User: The target is the UPF0235 protein HND53_08985 from Pseudomonadota, or possibly one domain of it, and the binder is a 63-residue minibinder.

Target sequence: MSFYDWQDKNLLLKLHVQPRAKENSIVGIYNDNLKLKIKSPPVENKANKEIASYLAKEFSVTKSNVELISGQLNRDKKFLVKGVNVLPEWFKDLTE

Starting binder: SRRREELERKVAVARKLFEAARADLEEYLAEGGSDPHELRAKRQNLRLTRQRFERRRRALDAQ

In silico complex, binder last:
């Protein structure tokens, strides 16, 4: 199973999230999820907002185009990134 | 030169992912981590990111 799924220009991402990191970073694949380290305390609202902000920057979309779909209180989360036109180099590396 | 620049970017990205995977495993072990499921997942990620990095380096070196 893949960590991502496309519907037109919208990208669904399955994430495995580790908070309290020193920097936001992509670590690779963890059990078919994209592993992400986040510079947020493990407080759910702050972590989810930091993830959305990070993904918005990485995919060059506005933050309002990044939605938490599931996993608000869980390390395994699904996010939808809407209107993707440009892919980050790490995404291309992991999928091409 | 565009081709070489593209390959250099791919090597840099792959190196960063490999280094992140290595650090992730090393930090887990340094903290006393011993869950076999966690170790398997982290070791698999490290193996795959190393292989991608080495492949990208070889492609650049062949330019």
């Amino acid at each position: 199973m893949s960590f991502y799924d496309w519907q037109d220009k919208n990208l669904l991402l399955k994430l495995h999230v580790q908070p309290r990191a020193k920097e936001n970073s992509i670590v690779g694949i963890y059990n078919d999820n994209l592993k992400l380290k986040i510079k947020s305390p493990p407080v759910e609202n702050k972590a989810n907002k930091e993830i959305a902000s990070y993904l918005a920057k990485e995919f060059s979309v506005t933050k309002s185009n990044v939605e938490l779909i599931s996993g608000q209180l869980n390390r395994d989360k699904k996010f939808l990134v809407k209107g993707v036109n440009v892919l980050p180099e790490w995404f291309k590396d992991l999928t091409e | 030169s565009r081709r070489r620049e593209e390959l250099e970017r791919k090597v840099a990205v792959a190196r960063k992912l490999f280094e992140a995977a290595r650090a992730d495993l090393e930090e887990y072990l340094a903290e006393g981590g011993s869950d076999p499921h966690e170790l398997r997942a982290k070791r698999q990620n490290l193996r795959l990111t190393r292989q991608r990095f080495e492949r990208r380096r070889r492609a650049l070196d062949a330019q």

Where is the site?

Reply: Two binder helices lie against the target's strand residues Q18, I26 to Y30, K35 and K37, its helical residues E89, W90, D93 and L94, and its loop residues N31 and E96. Every structure and outcome here is a prediction, with no measured affinity behind it. Each mutant is compared with the parent sequence, the best binder so far.

User: Binder V13 packs on target E89 and W90, and L17 on target I26, W90, D93 and L94. Binder E38 hydrogen-bonds to target Y30, and K42 sits near target K35. Is V13T/L17Y/E38P/K42E predicted to at least match the parent sequence?

Reply: No, it falls far short, with no reliable pose. Tyrosine may crowd the hydrophobic patch, or proline disturb the second helix, but the four substitutions cannot be separated.

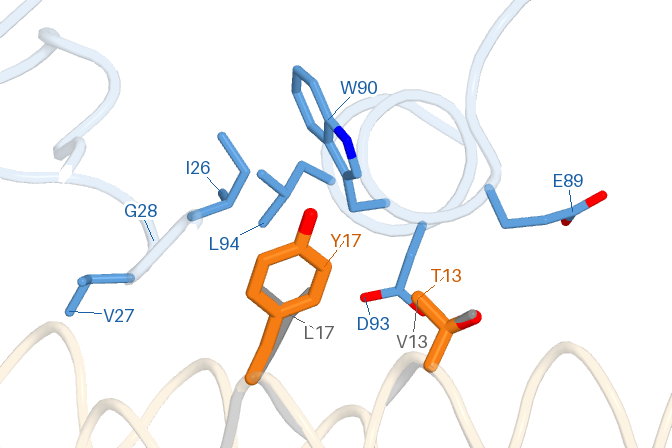
L17Y and V13T overlaid on the earlier pose near target I26, W90 and L94, with old side chains gray, new ones orange and target residues blue. Throughout, dashed lines are the polar contacts of just the one model drawn; the text follows the consensus of the predictions, so the two can differ.

User: Binder D24 salt-bridges to target K35 and K37, and A41 rests on target Y30. Does D24S/A41D give a stronger predicted partner?

Reply: No, a much weaker one that the model cannot place confidently. Serine gives up the charge facing both lysines, and aspartate is probably a poor neighbour for the aromatic ring.

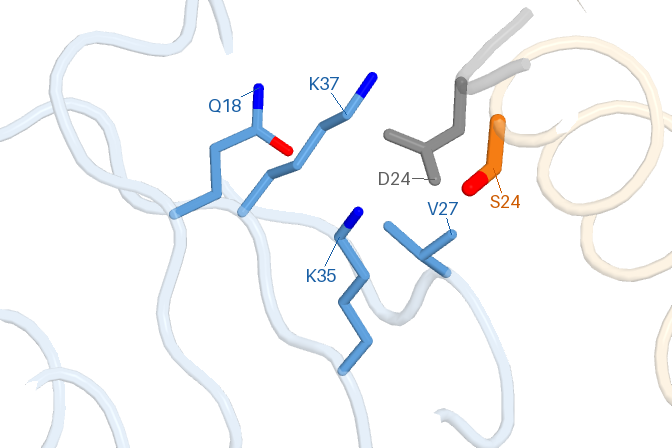
D24S beside target V27, K35 and K37.

User: In the model, does A41P/K42F tighten or loosen the complex? Binder A41 touches target Y30, and K42 faces the like charge of target K35.

Reply: It tightens the modelled complex and becomes the parent sequence. P41 packs on target Y30 and N31, and F42 on Y30, while binder E38 loses its hydrogen bond and packing there. Better nonpolar cover of the tyrosine, or relief of charge repulsion, may outweigh that loss.

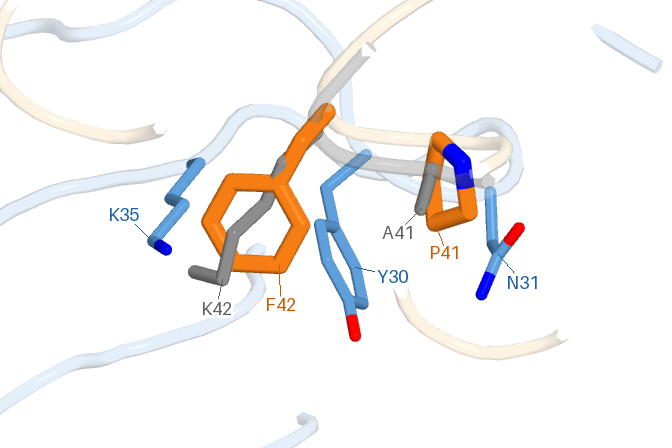
A41P/K42F around target Y30, N31 and K35.

User: Binder L17 sits against target I26, W90, D93 and L94, and A21 grazes target V27. Does L17E/A21T equal the parent sequence in the predictions?

Reply: No, it is far behind and has no dependable pose. Glutamate would put a charge among hydrophobic residues and near target D93, a likely cost, though threonine may contribute.

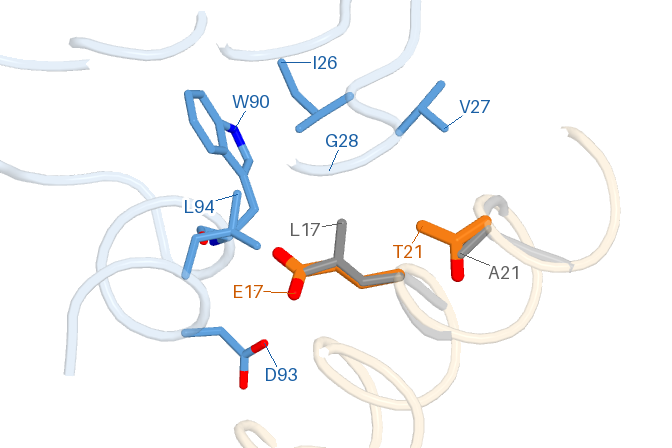
L17E/A21T overlaid on the earlier pose near target I26, V27, W90 and L94.

User: Binder E27 salt-bridges to target K37. Binder R52 hydrogen-bonds to the backbone of target D93 and E96 and packs on L94. Is E27Q/R52K a stronger predicted partner?

Reply: No, an equivalent one, so the parent sequence stays. Q27 hydrogen-bonds to target K37 and K52 keeps the backbone bonds, although the L94 packing and binder R56's salt bridge to target D93 disappear. Retaining the polar links seems to suffice.

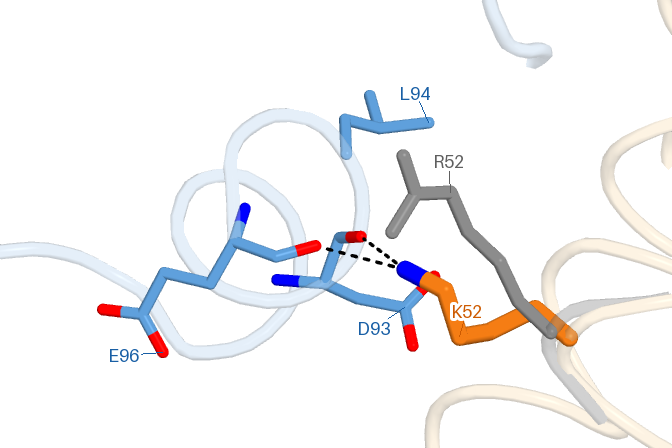
R52K beside target D93, L94 and E96.

User: Binder K10 has no steady contact, and P41 packs on target Y30 and N31. Does K10F/P41F tighten or loosen the modelled complex?

Reply: It loosens it. F10 only brushes target E89, and F41 meets the same residues as proline did, so the contacts do not explain the decline.

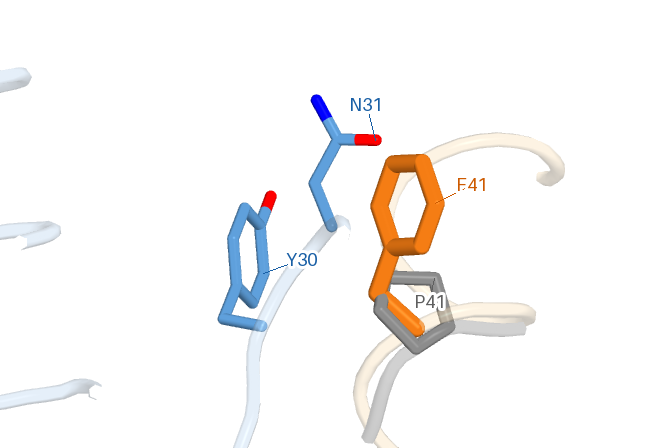
P41F against target Y30 and N31.

User: Binder V13 now lies on target E89 and D93, and R52 bonds to the backbone of target D93 and E96. Is V13T/R52E predicted to hold level or better?

Reply: No, it falls far short, without a trustworthy pose. Glutamate cannot donate those hydrogen bonds and would probably be repelled by the acidic patch. Threonine's share is unknown.

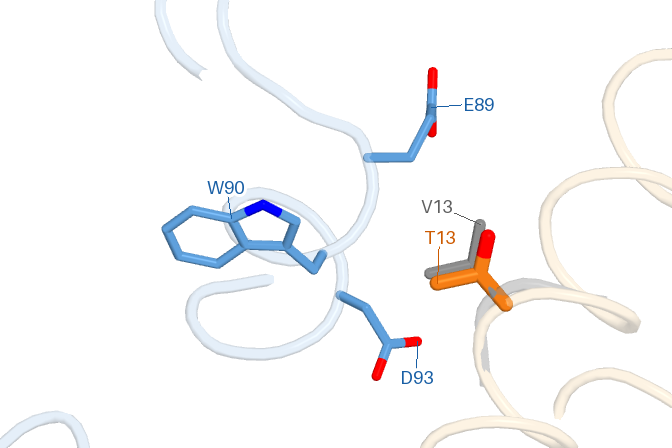
V13T overlaid on the earlier pose near target E89, W90 and D93.

User: Binder A20 lightly touches target I26 and V27, and A21 grazes V27. Would A20G/A21R make a stronger partner in the model?

Reply: No, a far weaker one, with no settled placement. Glycine may destabilise the first helix, and arginine may be too large so near the target strand.

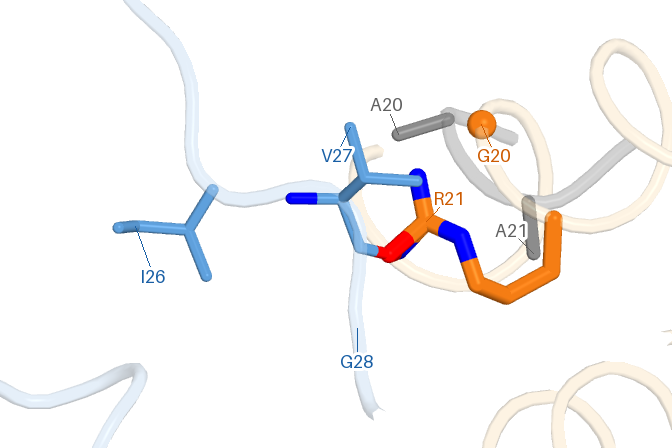
A20G/A21R beside target I26, V27 and G28.

User: Binder A14 skims target D93, and E27 pairs with target K37. Which way does A14V/E27K move the modelled complex?

Reply: It loosens it greatly, leaving the pose uncertain. Lysine would turn attraction to target K37 into repulsion, and valine, a poorer helix former, may add to the cost.

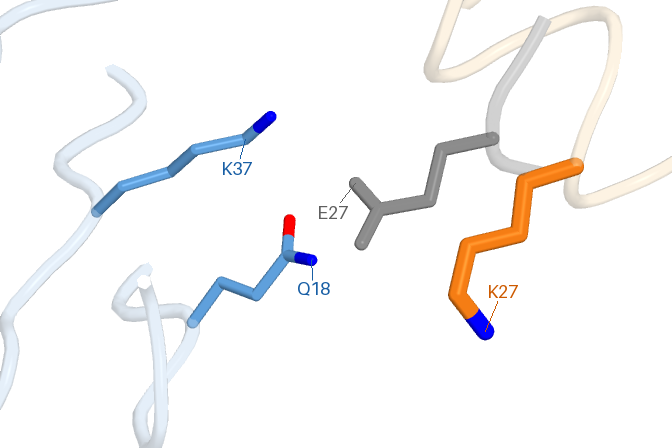
E27K near target Q18 and K37.

User: Binder E38 now only brushes target Y30, and R56 salt-bridges to target D93. Does E38A/R56K reach the parent sequence's predicted level?

Reply: Yes, and surpasses it, becoming the new parent sequence. A38 makes no steady contact, K56 bridges to both target D93 and E96, and binder E27 gains a hydrogen bond to target Q18. These added polar links plausibly help, though neither substitution is tested alone.

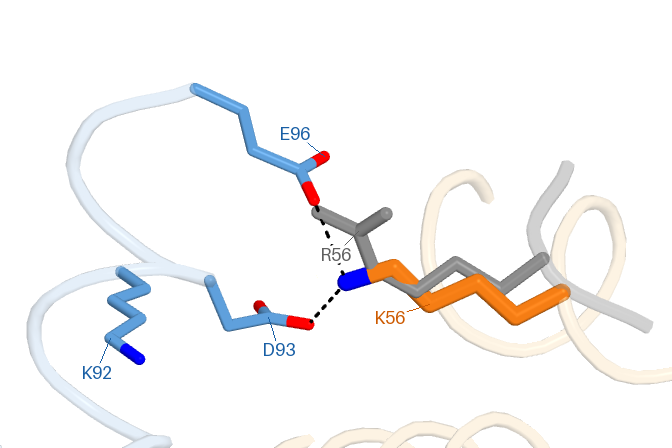
R56K near target K92, D93 and E96.

User: Binder K10 now packs on target E89, while E27 links to target Q18 and K37. Is K10Y/E27L expected to be a stronger partner?

Reply: No, a much weaker one. Y10 hardly reaches target E89, and L27 has no steady contact. Packing of binder D24 on target K35, and of R52 on target D93, also goes. Leucine's inability to hydrogen-bond is a likely cause.

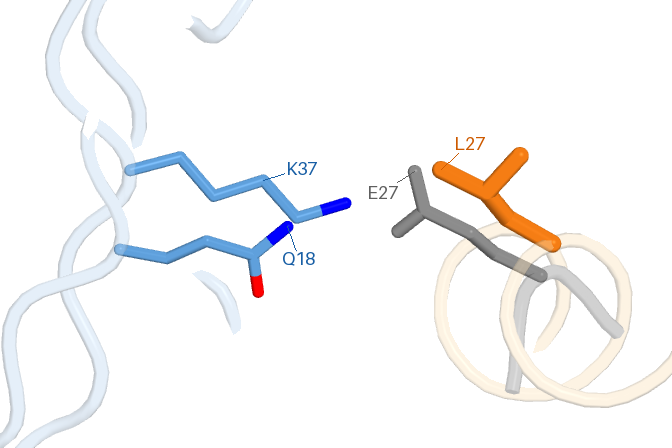
E27L near target Q18 and K37.

User: Binder R52 bonds to target D93's backbone and packs on D93 and L94, while K56 bridges to target D93 and E96. Does R52K/K56F tighten or loosen the modelled complex?

Reply: Neither; it is about unchanged, and the parent sequence stays. K52 bonds to the backbone of target D93 and E96, while F56 just grazes D93. The salt bridges from position 56 appear dispensable here.

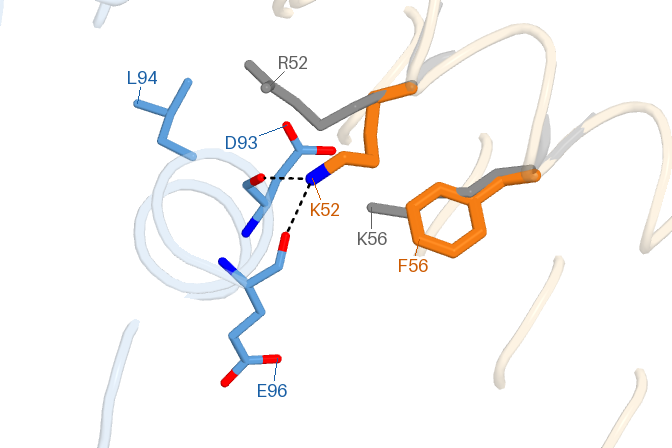
R52K/K56F beside target D93, L94 and E96.

User: Binder F42 packs on target Y30, whereas E19, L48 and D61 make no steady contact. Is E19R/F42R/L48G/D61A predicted to be at least as good?

Reply: Yes, it is better and becomes the parent sequence. R42 still packs on target Y30, despite its like charge near K35, and the other three stay out of contact. Binder N45 gains packing on target I29, while D24 loses packing on target K35. These shifts do not clearly explain the gain.

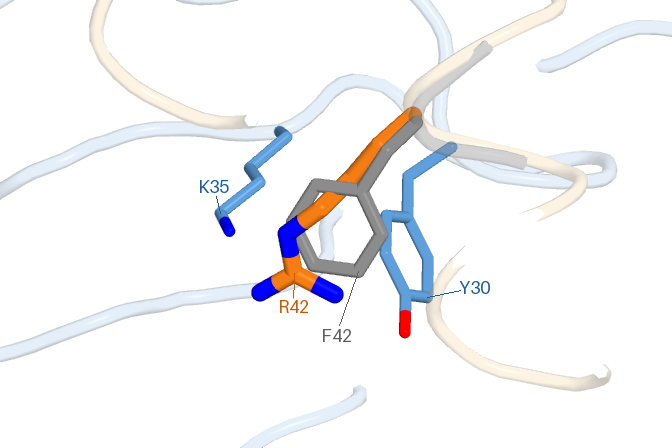
F42R beside target Y30 and K35.

User: Binder E27 engages target Q18 and K37, and P41 rests on target Y30 and N31. Does E27R/P41S yield a stronger predicted partner?

Reply: No, a far weaker one, lacking a reliable pose. Arginine probably repels target K37, and serine offers Y30 little nonpolar surface.

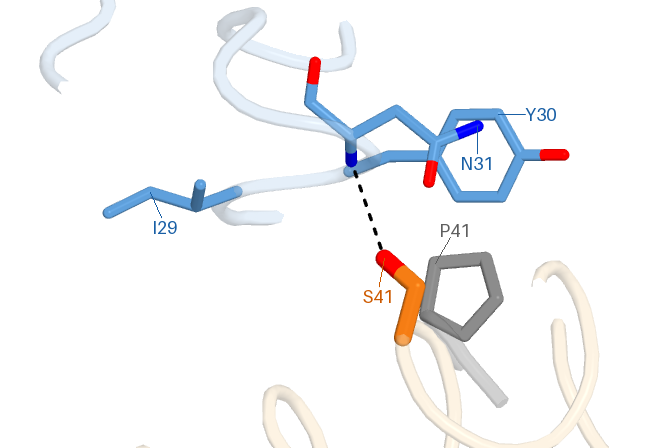
P41S near target I29, Y30 and N31.

User: Binder D24 bridges to target K35 and K37. Binder R52 now salt-bridges to target D93 as well as bonding to its backbone. Is the modelled complex tighter or looser with D24I/R52I?

Reply: Much looser, and no convincing pose emerges. Isoleucine can form neither salt bridges nor side-chain hydrogen bonds, so both charged patches probably lose their partner.

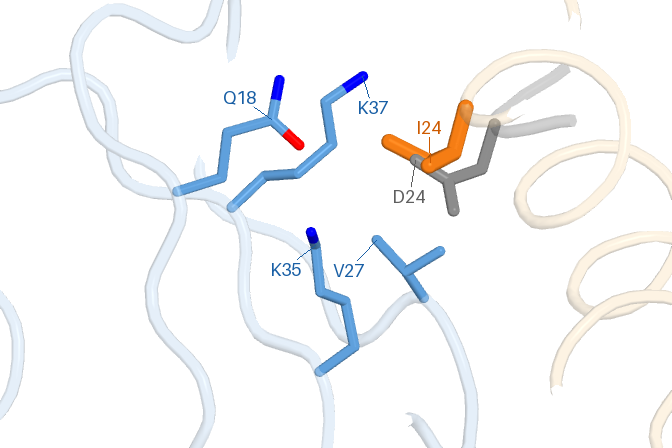
D24I near target V27, K35 and K37.

User: Binder K10 touches target E89, P41 touches target Y30 and N31, and R52 and R55 bridge to target D93 and E96 respectively. Does K10Q/P41Q/R52E/R55Y keep up with the parent sequence in the model?

Reply: No, it falls far short and cannot be placed reliably. Removing positive charges and adding a negative one likely mismatches the target's acidic region, though Q41 may also matter.

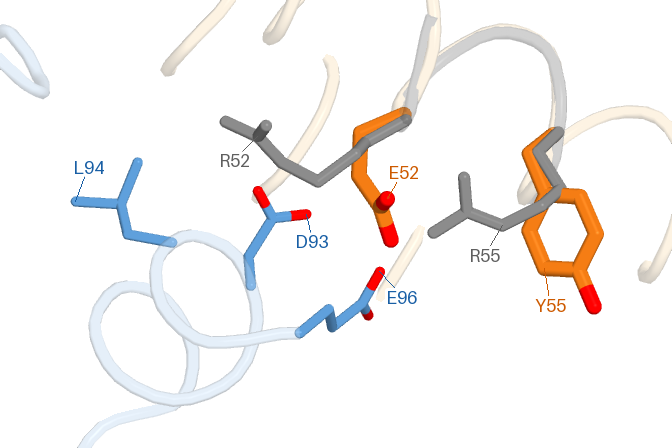
R52E/R55Y overlaid on the earlier pose near target D93, L94 and E96.

User: Binder L17 packs on target I26, W90, D93 and L94, and E27 pairs with target Q18 and K37. Binder A20 brushes target I26 and V27, and H37 brushes target Y30. Is L17A/A20Y/E27Y/H37G a stronger predicted partner?

Reply: No, a much weaker one, with an unresolved pose. Shrinking the leucine and losing the glutamate's salt bridge are plausible causes, but no single substitution can be blamed.

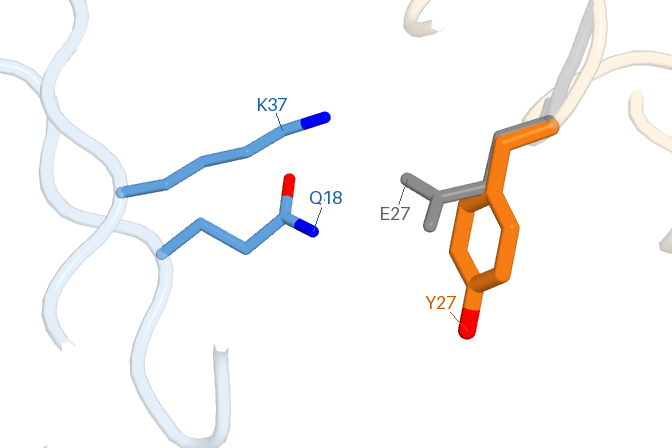
E27Y overlaid on the earlier pose near target Q18 and K37.

User: Binder A20 grazes target I26 and V27, while N45 hydrogen-bonds to the backbone of target V27 and I29. Does A20Q/N45L tighten or loosen the modelled complex?

Reply: It loosens it sharply. Q20 gains a bond to target I26's backbone, but L45 merely packs on target V27 and G28. Covering the strand's backbone without satisfying its polar groups is probably costly.

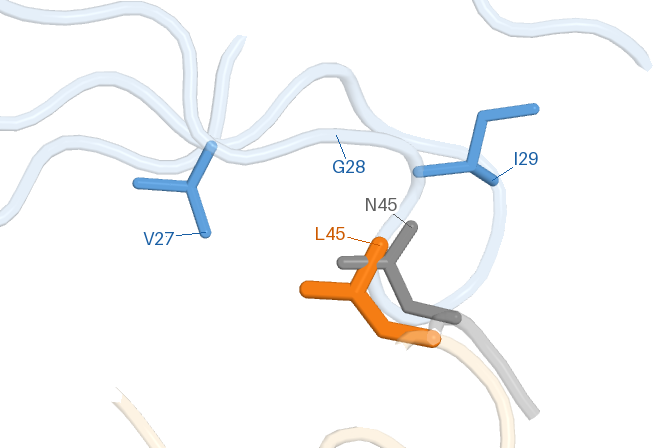
N45L against target V27, G28 and I29.

User: Binder A14 skims target D93, and D24 packs on target V27 and bridges to K35 and K37. Is A14I/D24N predicted to match or beat the parent sequence?

Reply: No, it falls far short. I14 still only skims target D93, and N24 packs on target V27 and K35 and hydrogen-bonds to K35, without salt bridges. Binder L17 loses target L94, and R52 its bond to target D93's backbone. The missing charge may matter, or isoleucine may shift the helix.

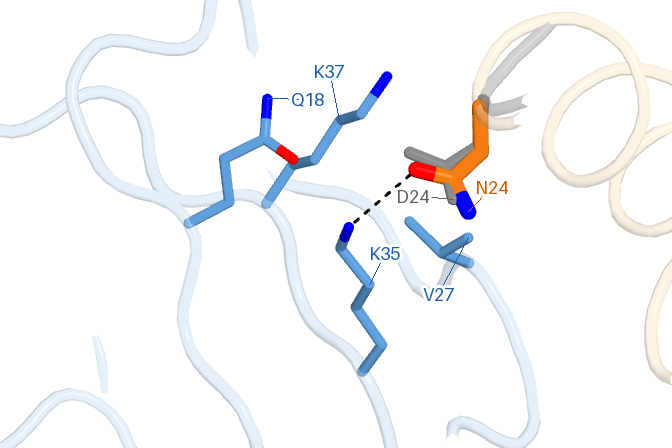
D24N near target V27, K35 and K37.

User: Which design comes out best, and what does this target want?

Reply: The best carries E19R/E38A/A41P/K42R/L48G/R56K/D61A. It is predicted to bind far better than the start, with a confidently modelled interface.

Final binder: SRRREELERKVAVARKLFRAARADLEEYLAEGGSDPHALRPRRQNLRGTRQRFERKRRALAAQ

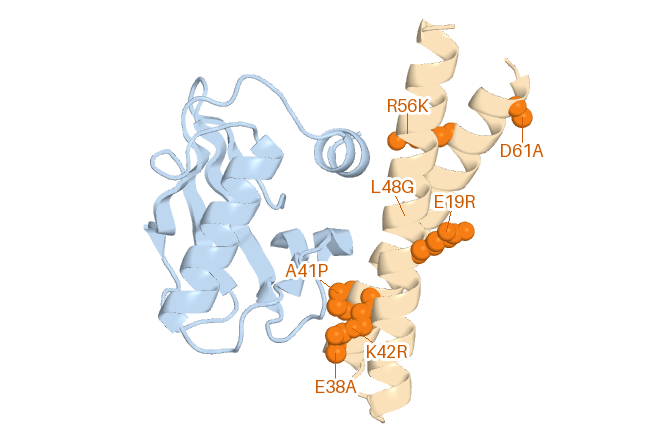
The final complex, with the target pale blue, the binder pale orange and side chains that differ from the start as orange spheres.

Every mutant combines substitutions, so preferences at single positions are inferences. On the binder's first helix, the predictions favor valine at 13 and leucine at 17 against the patch around target W90, with small alanines at 14, 20 and 21. They favor aspartate at 24 facing target K35 and K37, and glutamate at 27 facing target Q18 and K37, where glutamine seems tolerated.

On the second helix, they favor proline at 41 and a side chain at 42 that packs on target Y30, such as arginine or phenylalanine. They also favor asparagine at 45 to bond with the target strand's backbone, and arginine or lysine at 52 for the backbone around target D93. Basic residues at 55 and 56 complement that acidic region, though 56 is more forgiving.

The predictions argue against removing the charge at binder position 24, positive or hydrophobic residues at 27, a charge or large size change at 17, leucine at 45, and acidic or nonpolar residues at 52.